The target is acylphosphatase.

Target sequence: MQRVQILVSGKVQMVFFRVYTQKFARELSDVSGYVRNLPDGRVEILAEGSKESLAKLVNWAQKKGSPGSRVTKTDVKWNEIKIREYSDFQITY

Starting antibody Fv, with its heavy (HC) and light (LC) chains each numbered sequentially: VH: QVQLKESGPGILQPSQTLSLTCSFSGFSLEEFGFMFSWIRQPSGKGLEWLAHINWLDGKAYNPSLKSRLKISKDTSNNQVFLKITSVDTADTATYYCVQIGEGYWGQGTSVTVSS VL: DIVLTQSPGSLAVSLGQRATISCRASESVVELGQSNLHWYQQKPGQPPKLLIYRADERDSGIPDRFSGSGSRTDFTLTINPVEADDVATYYCQQHRNLPMTFGAGTKLEIK

The predicted pose of the binder on its target:
């Protein structure tokens, strides 16, 4: 089981990016974690799940995002984990 | 390697506030997005989860103890803290700092509340 | 709260024999396709040590004689063969819901 941190740069705040992220993550059968706006204008996604499901989330964040967004860069960090620490996928602040 | 070390007062009297510190090495609280828990164990008894804090300062408490617990962190010093107010002899236990996600446990610190 | 009921409370087993420890959850510990049920070993004077995570995955450095099985609410830790070094108390733990909870423990002794 993996954990991924995705830092998303671009026009990604005030465009419903977090709502669409939560919706996409919840459609993946095994993903938990959170999405939040950062003070520097980026969006952070922290997600736990299978490598396959998380790769889909990373690809969505890199290539699509919310309809009103424009993603210019993603910074992605992966870790292997043993025990899931998040039980749902939530918007946090 | 991640290492966790608890420290505390050893002995308290009833009604005092128990203050516990967990010190980390082998990673930074800023770098890993880990969640840290306090878990206690009375001598010869089972394990009880008390609270957790994540690197975003998200907190949760055991509902049975929530009014008496305060968890906090100092990210720059790689420390997590727990306070338990109005202690009683029932709070006598070994207290562990735990990183559940990787299965890392501290050695524990023994706390006795003497009557 | 999810209550974990361990049985037996204590167990005496001869060296070389099989020990079987049960953990029953008051509701399913499965979430997102994974069992959130874990096993710990605690030797006297030591902190708990992770043995098995996600019901059946051995932690690094845990011998093959430790195995976990089960699903949803009914889980088993098996030690086969039992060695002298296995004298300890064994706990199951769930992290499907907060508060995370532990079983009351099973004390293993050598006959």
């Amino acid at each position: 089981m993996q954990r991924v941190q995705i830092l998303v740069s671009g026009k990604v705040q005030m465009v419903f990016f977090r709502v669409y992220t939560q919706k996409f993550a919840r459609e993946l059968s095994d993903v938990s974690g959170y999405v939040r706006n950062l003070p520097d204008g980026r969006v952070e996604i922290l997600a736990e799940g299978s490598k396959e499901s998380l790769a889909k989330l990373v690809n969505w964040a890199q290539k699509k995002g919310s309809p009103g967004s424009r993603v210019t860069k993603t910074d992605v960090k992966w870790n292997e984990i043993k025990i899931r620490e998040y039980s749902d996928f939530q918007i946090t602040y | 390697q991640v290492q966790l070390k608890e420290s505390g007062p050893g002995i308290l009297q009833p009604s005092q506030t128990l203050s516990l510190t967990c010190s980390f090495s082998g990673f930074s609280l800023e770098e890993f997005g880990f969640m840290f828990s306090w878990i206690r164990q009375p001598s010869g008894k089972g394990l009880e989860w008390l609270a957790h804090i994540n690197w975003l300062d998200g907190k949760a408490y055991n509902p049975s103890l929530k009014s008496r617990l305060k968890i906090s962190k100092d990210t720059s010093n790689n420390q997590v803290f727990l306070k338990i107010t109005s202690v009683d002899t029932a709070d006598t236990a070994t207290y562990y700092c735990v990183q559940i996600g990787e299965g890392y446990w501290g050695q524990g610190t023994s706390v006795t509340v003497s009557s | 709260d999810i209550v974990l009921t361990q049985s037996p409370g204590s167990l005496a087993v001869s060296l070389g024999q099989r020990a079987t420890i049960s953990c029953r959850a008051s509701e399913s510990v499965v979430e997102l396709g994974q069992s959130n049920l874990h096993w710990y070993q605690q030797k006297p004077g030591q902190p708990p040590k992770l043995l098995i995570y996600r019901a059946d995955e051995r932690d690094s450095g845990i011998p093959d004689r430790f195995s976990g099985s089960g699903s949803r609410t009914d889980f088993t830790l098996t030690i086969n063969p039992v060695e002298a070094d296995d004298v300890a108390t064994y706990y199951c733990q769930q992290h499907r819901n907060l508060p995370m909870t532990f079983g009351a423990g099973t004390k293993l002794e050598i006959k």

All structures and binding outcomes here are computed predictions, not measurements.

## Candidate 1

LC Leu32, in CDR-L1, rests against target Asp30, Ser32 and Arg84, while framework LC Tyr53 touches target Lys82. Is LC p.Leu32Gly/p.Tyr53Arg predicted to bind worse than the incumbent, the starting design?

Yes, far worse. The model cannot place it on the target with confidence. Glycine removes a contact surface and arginine may repel Lys82, so either could be responsible.

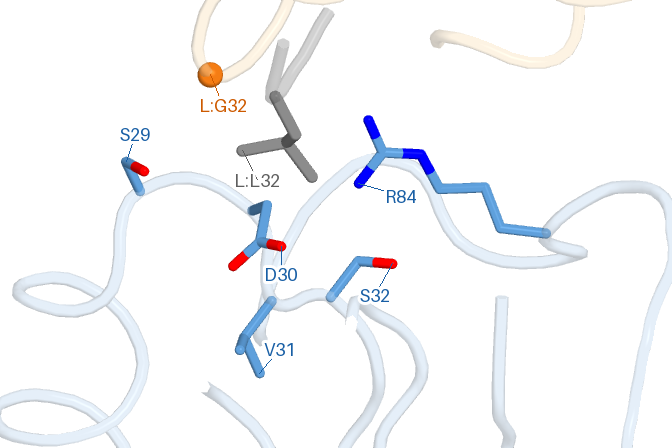
LC p.Leu32Gly near target Asp30, Ser32 and Arg84, with the old side chain gray, the new orange and target residues blue. The close-ups each come from a single predicted structure, whose polar contacts are dashed; the text follows the consensus of the predictions, so the two can differ.

## Candidate 2

HC Leu56, in CDR-H2, lies against target strand residues Tyr34 and Arg36. Would a colleague be right to expect weaker binding from HC p.Leu56Ile?

No, predicted binding is much stronger, and this becomes the incumbent. Isoleucine keeps the same partners. Elsewhere, HC Phe32 gains contact with target Leu46 and LC Gln34 leaves target Met1. Isoleucine's shape may seat the heavy chain better, though the contacts hardly explain so large a gain.

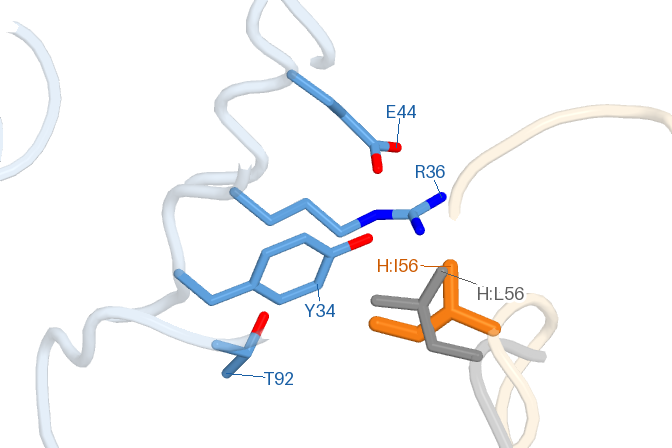
HC p.Leu56Ile beside target Tyr34 and Arg36.

## Candidate 3

HC Phe32, in CDR-H1, covers target strand residues Arg3 to Gln5, Leu46 and Lys77 to Asn79. LC Leu32 still meets target Asp30, Ser32 and Arg84. If the budget covers only predicted improvements, does HC p.Phe32Trp/LC p.Leu32Gln qualify?

It doesn't; predicted binding goes down. Tryptophan covers the same patch, while glutamine touches only target Ser29 and Asp30. CDR-H3 loses links to target Arg3, Lys82 and Ile83, suggesting that the larger ring or the polar glutamine shifts the fit.

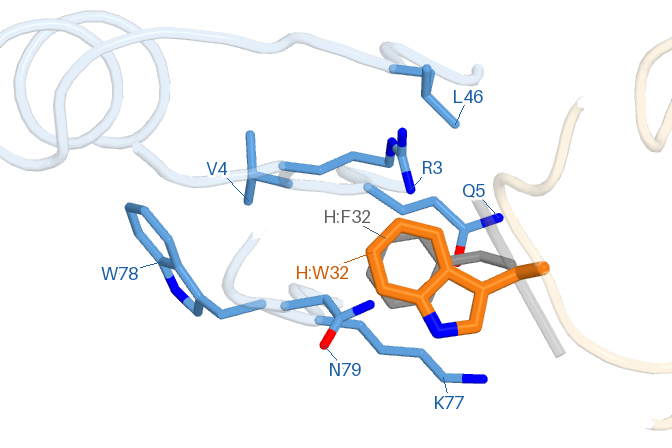
HC p.Phe32Trp among target Arg3, Gln5, Leu46 and Lys77 to Asn79.

## Candidate 4

HC Gly33 hydrogen-bonds through its backbone to target Arg3. Would HC p.Gly33Ile hold the target more firmly in the model?

No, far less firmly. Isoleucine touches target Arg3, Gln5 and Leu46, but the hydrogen bond disappears and HC Phe32 loses target Gln5, Leu46 and Lys77. A side chain here probably crowds the neighboring ring out of place.

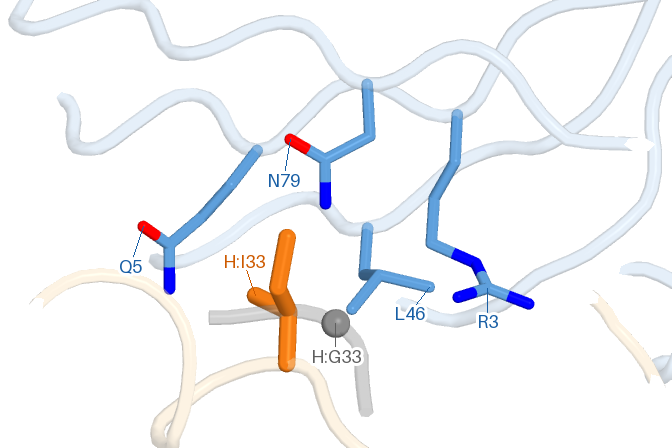
HC p.Gly33Ile facing target Arg3, Gln5 and Leu46.

## Candidate 5

LC Leu32 sits against target Asp30, Ser32 and Arg84, and LC His95, in CDR-L3, against target Ile83 and Glu85. Does LC p.Leu32Ile/p.His95Tyr improve predicted recognition?

No, it worsens. Tyrosine keeps histidine's partners, while isoleucine loses Ser32. Earlier branching at LC 32 or extra bulk at LC 95 may fit less well, but the pair cannot be separated.

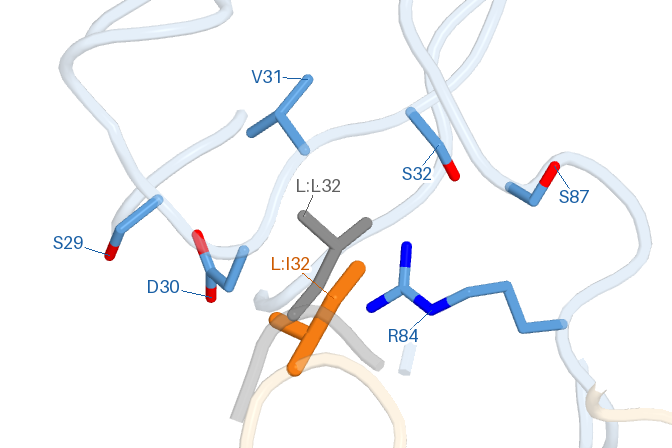
LC p.Leu32Ile near target Asp30, Ser32 and Arg84.

## Candidate 6

The backbone of HC Gly101, in CDR-H3, hydrogen-bonds to the backbone of target Lys82 and Ile83, and also to target Glu85. LC Asp59, in CDR-L2, forms a salt bridge with that lysine. Is HC p.Gly101Asp/LC p.Asp59Thr a worse predicted binder than the incumbent?

Yes, much worse, and no reliable complex emerges. Aspartate would bring negative charge near Glu85, while threonine cannot form the salt bridge. Either could undermine the hold on this target loop.

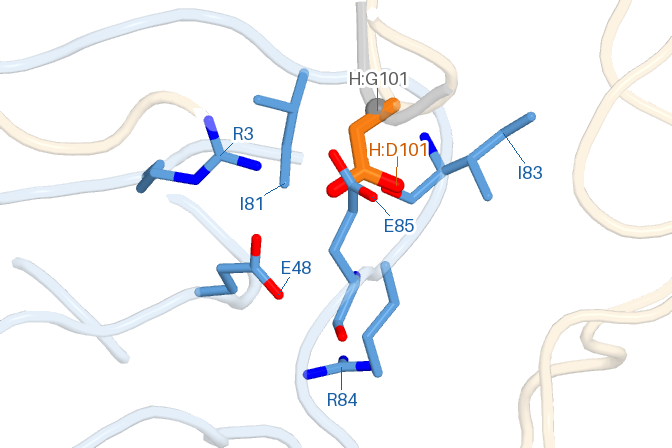
HC p.Gly101Asp laid onto the earlier design's pose, near target Arg3, Glu48, Ile83 and Glu85.

## Candidate 7

HC Phe32 spans the target patch around Gln5, Leu46 and Trp78, and HC Ile100, in CDR-H3, leans on target Ile83. Would a colleague be right to expect weaker binding from HC p.Phe32Val/p.Ile100Pro?

Yes, the predicted loss is large. Valine reaches only Gln5 and Leu46, and proline just grazes Ile83. The HC Asn54 hydrogen bond to target Tyr86 and the HC Glu102 salt bridge to target Arg3 also vanish. Reduced coverage is a likely cause, and proline may distort CDR-H3.

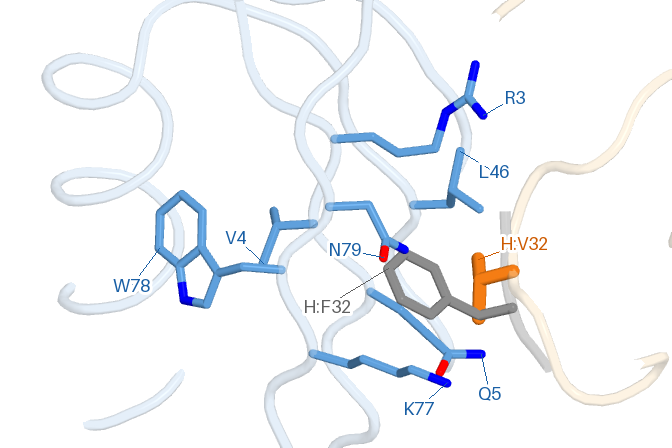
HC p.Phe32Val over target Arg3, Gln5, Leu46 and Trp78.

## Candidate 8

HC Asn54, in CDR-H2, hydrogen-bonds to target Tyr86, and LC Asp59 pairs with target Lys82. Does HC p.Asn54Gly/LC p.Asp59Trp earn a place in a budget reserved for predicted gains?

It doesn't; predicted binding falls sharply, leaving no trustworthy pose. Glycine has no amide side chain to offer Tyr86, and tryptophan replaces a complementary charge with bulk. Both losses may matter.

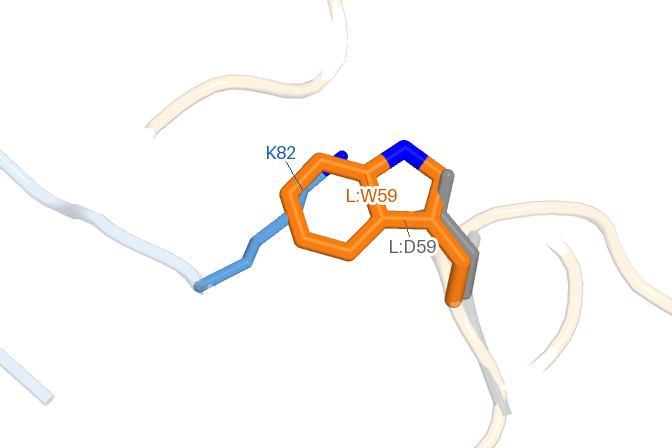
LC p.Asp59Trp laid onto the earlier design's pose, beside target Lys82.

## Candidate 9

HC Gly33 offers its backbone to target Arg3, and LC Leu32 touches target Asp30, Ser32 and Arg84. Would HC p.Gly33Asn/LC p.Leu32Asn give a firmer modelled grip?

No, a far weaker one. HC Asn33 keeps the backbone bond and touches target Leu46. LC Asn32 contacts target Ser29 and Asp30, bonding to the Ser29 backbone, but leaves Ser32 and Arg84. HC Gln99 gains a hydrogen bond to target Glu85, yet HC Phe32 again loses target Lys77 and HC Glu102 loses its salt bridge. Crowding at HC 33 may recur, though the LC mutation could contribute.

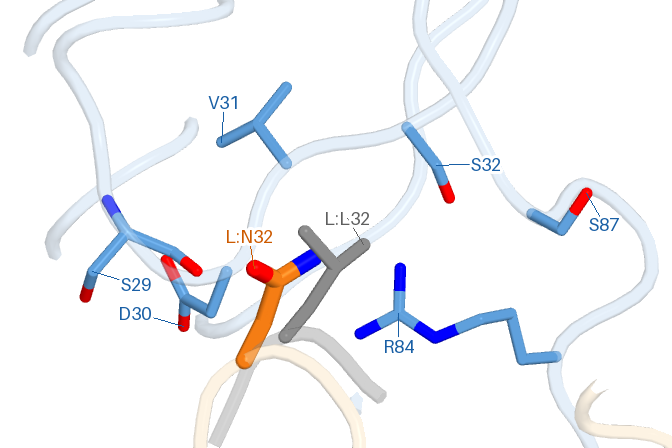
LC p.Leu32Asn near target Ser29, Asp30 and Arg84.

## Candidate 10

Neither HC Glu31, in CDR-H1, nor HC Gly58, in CDR-H2, touches the target consistently in the incumbent. Does HC p.Glu31Asp/p.Gly58Gln improve predicted recognition?

Yes, it improves, and both mutations are carried forward. HC Asp31 makes no lasting contact, but HC Gln58 hydrogen-bonds to target Thr92. HC Ile100 also gains target Glu85, and LC Tyr53 gains target Ile83. Glutamine's polar reach is a plausible explanation, although an indirect effect of aspartate remains possible.

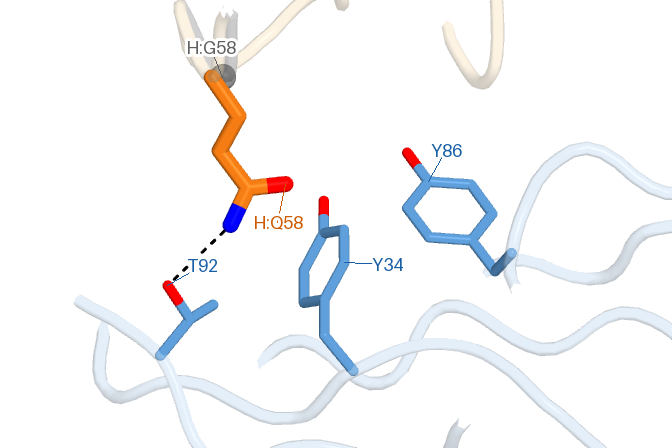
HC p.Gly58Gln near target Tyr34, Tyr86 and Thr92.

## Candidate 11

HC Ile100 now meets target Ile83 and Glu85, while the HC Gly101 backbone bonds to target Lys82, Ile83 and Glu85. Is HC p.Ile100Val/p.Gly101Gln predicted to bind worse than the incumbent?

Yes, far worse. Glutamine keeps the backbone pairing and hydrogen-bonds to target Arg3, Glu48 and Glu85. However, valine loses Glu85, HC Glu102 loses its salt bridge to Arg3, and LC Leu50 leaves Ile83. The new bonds may not repay the disruption caused by filling glycine's space or shortening isoleucine.

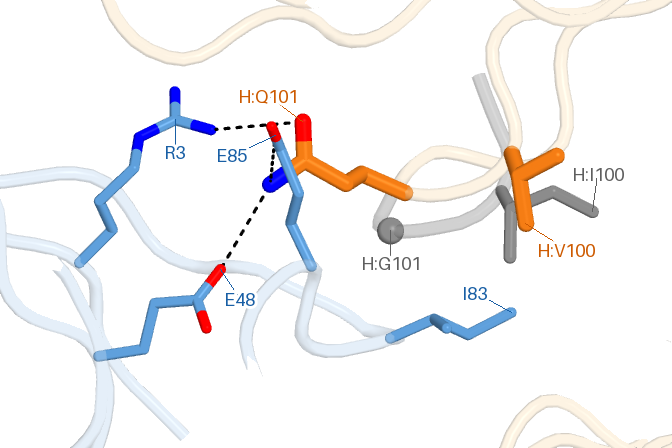
HC p.Ile100Val/p.Gly101Gln among target Arg3, Glu48, Ile83 and Glu85.

## Candidate 12

LC Gln34, in CDR-L1, now hydrogen-bonds to target Arg84, and LC Tyr53 lies against target Lys82 and Ile83. Would a colleague be right to expect weaker binding from LC p.Gln34Glu/p.Tyr53Gln?

No, predicted binding is stronger, making this the incumbent. Glutamate forms a salt bridge with Arg84. LC Gln53 keeps only Lys82, which LC Leu50 now touches too, while HC Glu102 loses a backbone bond to that lysine. The new charge pair probably helps, though neither mutation is tested alone.

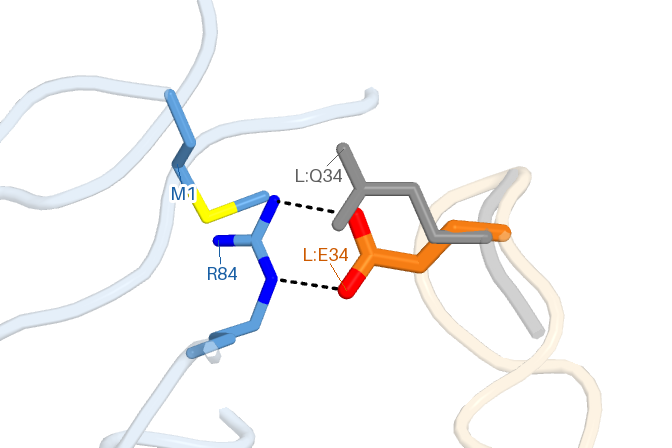
LC p.Gln34Glu near target Met1 and Arg84.

## Candidate 13

HC Glu102, in CDR-H3, forms a salt bridge with target Arg3 but sits near the like charge of target Glu85. LC Leu32 touches target Asp30 and Arg84. With funds only for predicted improvements, does HC p.Glu102Asn/LC p.Leu32Val qualify?

It doesn't; predicted binding declines. Asparagine merely brushes target Glu80, Ile81 and Lys82, while valine keeps leucine's partners. The salt bridge may be worth more than relief from repulsion, though valine's smaller size could also cost something.

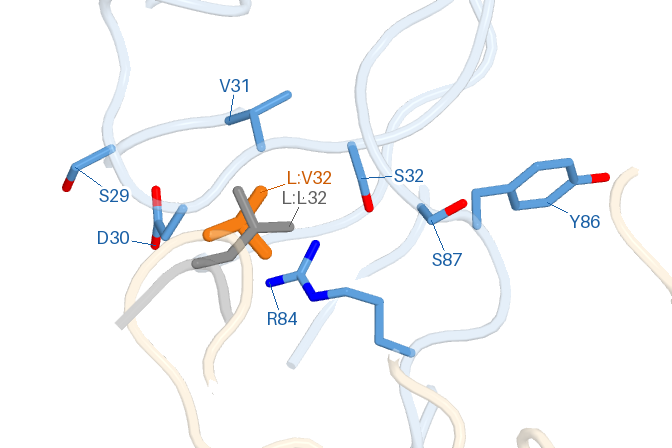
LC p.Leu32Val beside target Asp30 and Arg84.

## Candidate 14

HC Ile56 rests on target Tyr34 and Arg36, and HC Ile100 on target Ile83 and Glu85. Would HC p.Ile56Val/p.Ile100Lys hold on more firmly in the model?

No, less firmly. Both keep their partners, and lysine adds a salt bridge and a backbone hydrogen bond to Glu85, plus a bond to the target Arg84 backbone. HC Phe32 loses target Val4. Stripping water from lysine's charge may cost more than these bonds return, or valine may fill its site less well.

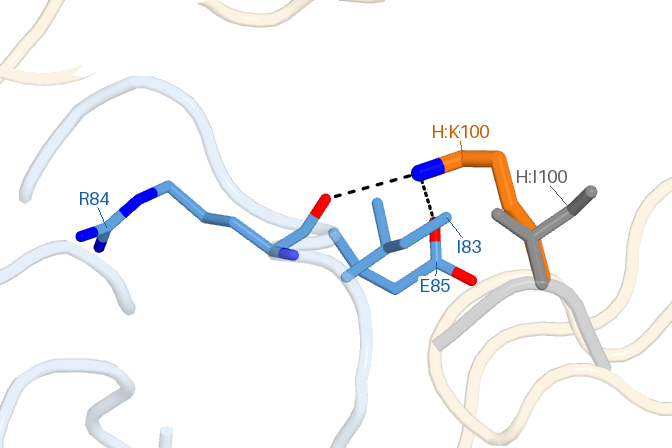
HC p.Ile100Lys beside target Ile83, Arg84 and Glu85.

## Candidate 15

HC Trp55, in CDR-H2, now only skims target Gln5, Tyr34, Arg36, Glu44 and Leu46. Does HC p.Trp55Tyr improve predicted recognition?

No, it is about the same, so the incumbent stays. Tyrosine hydrogen-bonds to Tyr34 and Glu44, but these bonds may simply replace ones with water or offset the smaller ring.

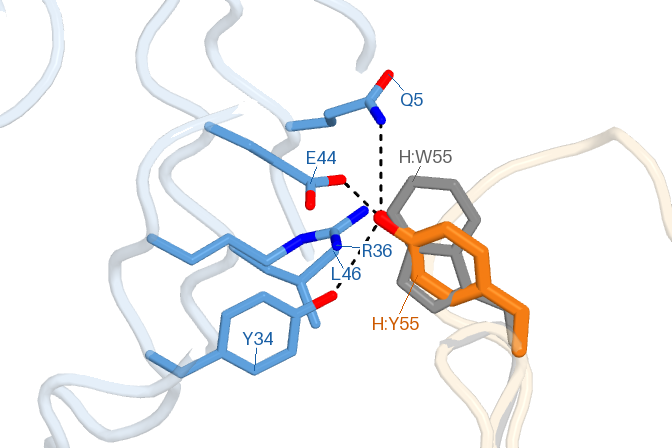
HC p.Trp55Tyr near target Tyr34, Arg36 and Glu44.

## The resulting design

Candidate 12 is the overall best, carrying HC p.Glu31Asp/p.Leu56Ile/p.Gly58Gln and LC p.Gln34Glu/p.Tyr53Gln. It is predicted to bind far better than the starting design, with a confidently modelled interface.

Its sequence: VH: QVQLKESGPGILQPSQTLSLTCSFSGFSLEDFGFMFSWIRQPSGKGLEWLAHINWIDQKAYNPSLKSRLKISKDTSNNQVFLKITSVDTADTATYYCVQIGEGYWGQGTSVTVSS VL: DIVLTQSPGSLAVSLGQRATISCRASESVVELGESNLHWYQQKPGQPPKLLIQRADERDSGIPDRFSGSGSRTDFTLTINPVEADDVATYYCQQHRNLPMTFGAGTKLEIK

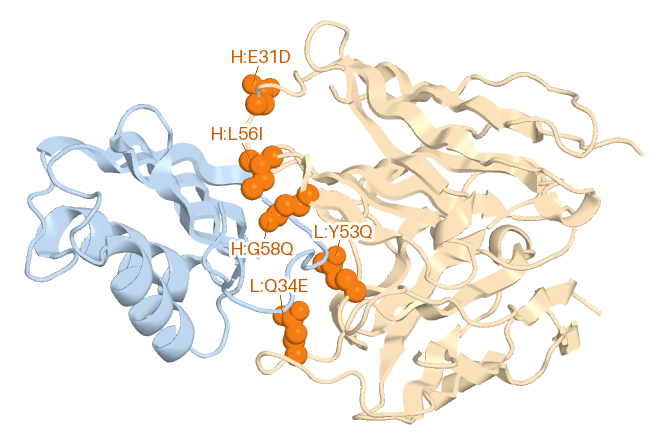
The whole final complex, target pale blue and binder pale orange, with side chains that differ from the start as orange spheres.

## What the target wants

On the target's strands, the predictions favor phenylalanine at HC 32 across the Leu46 patch, glycine at HC 33 beside Arg3, and isoleucine at HC 56 against Tyr34 and Arg36. Either tryptophan or tyrosine serves at HC 55.

Along the target loop from Lys82 to Tyr86, they favor hydrophobic contact from HC Met35, HC Ile100, LC Leu32 and LC Leu50, with backbone pairing from HC Gly101. LC His38 and LC His95 also meet target Ile83, and LC Arg54 bonds to the target Lys82 backbone.

The favored design answers basic residues with acids: HC Glu102 for target Arg3, LC Asp59 for target Lys82 and LC Glu34 for target Arg84. Amides at HC 54 and HC 58 reach target Tyr86 and Thr92.

The predictions argue against a bulky side chain at HC 33. Less certainly, because the mutations come in pairs, they discourage replacing HC Phe32, HC Ile100, HC Gly101 or LC Leu32, or removing those salt bridges. Extra polar bonds are no guarantee of better predicted binding, especially when established contacts are lost.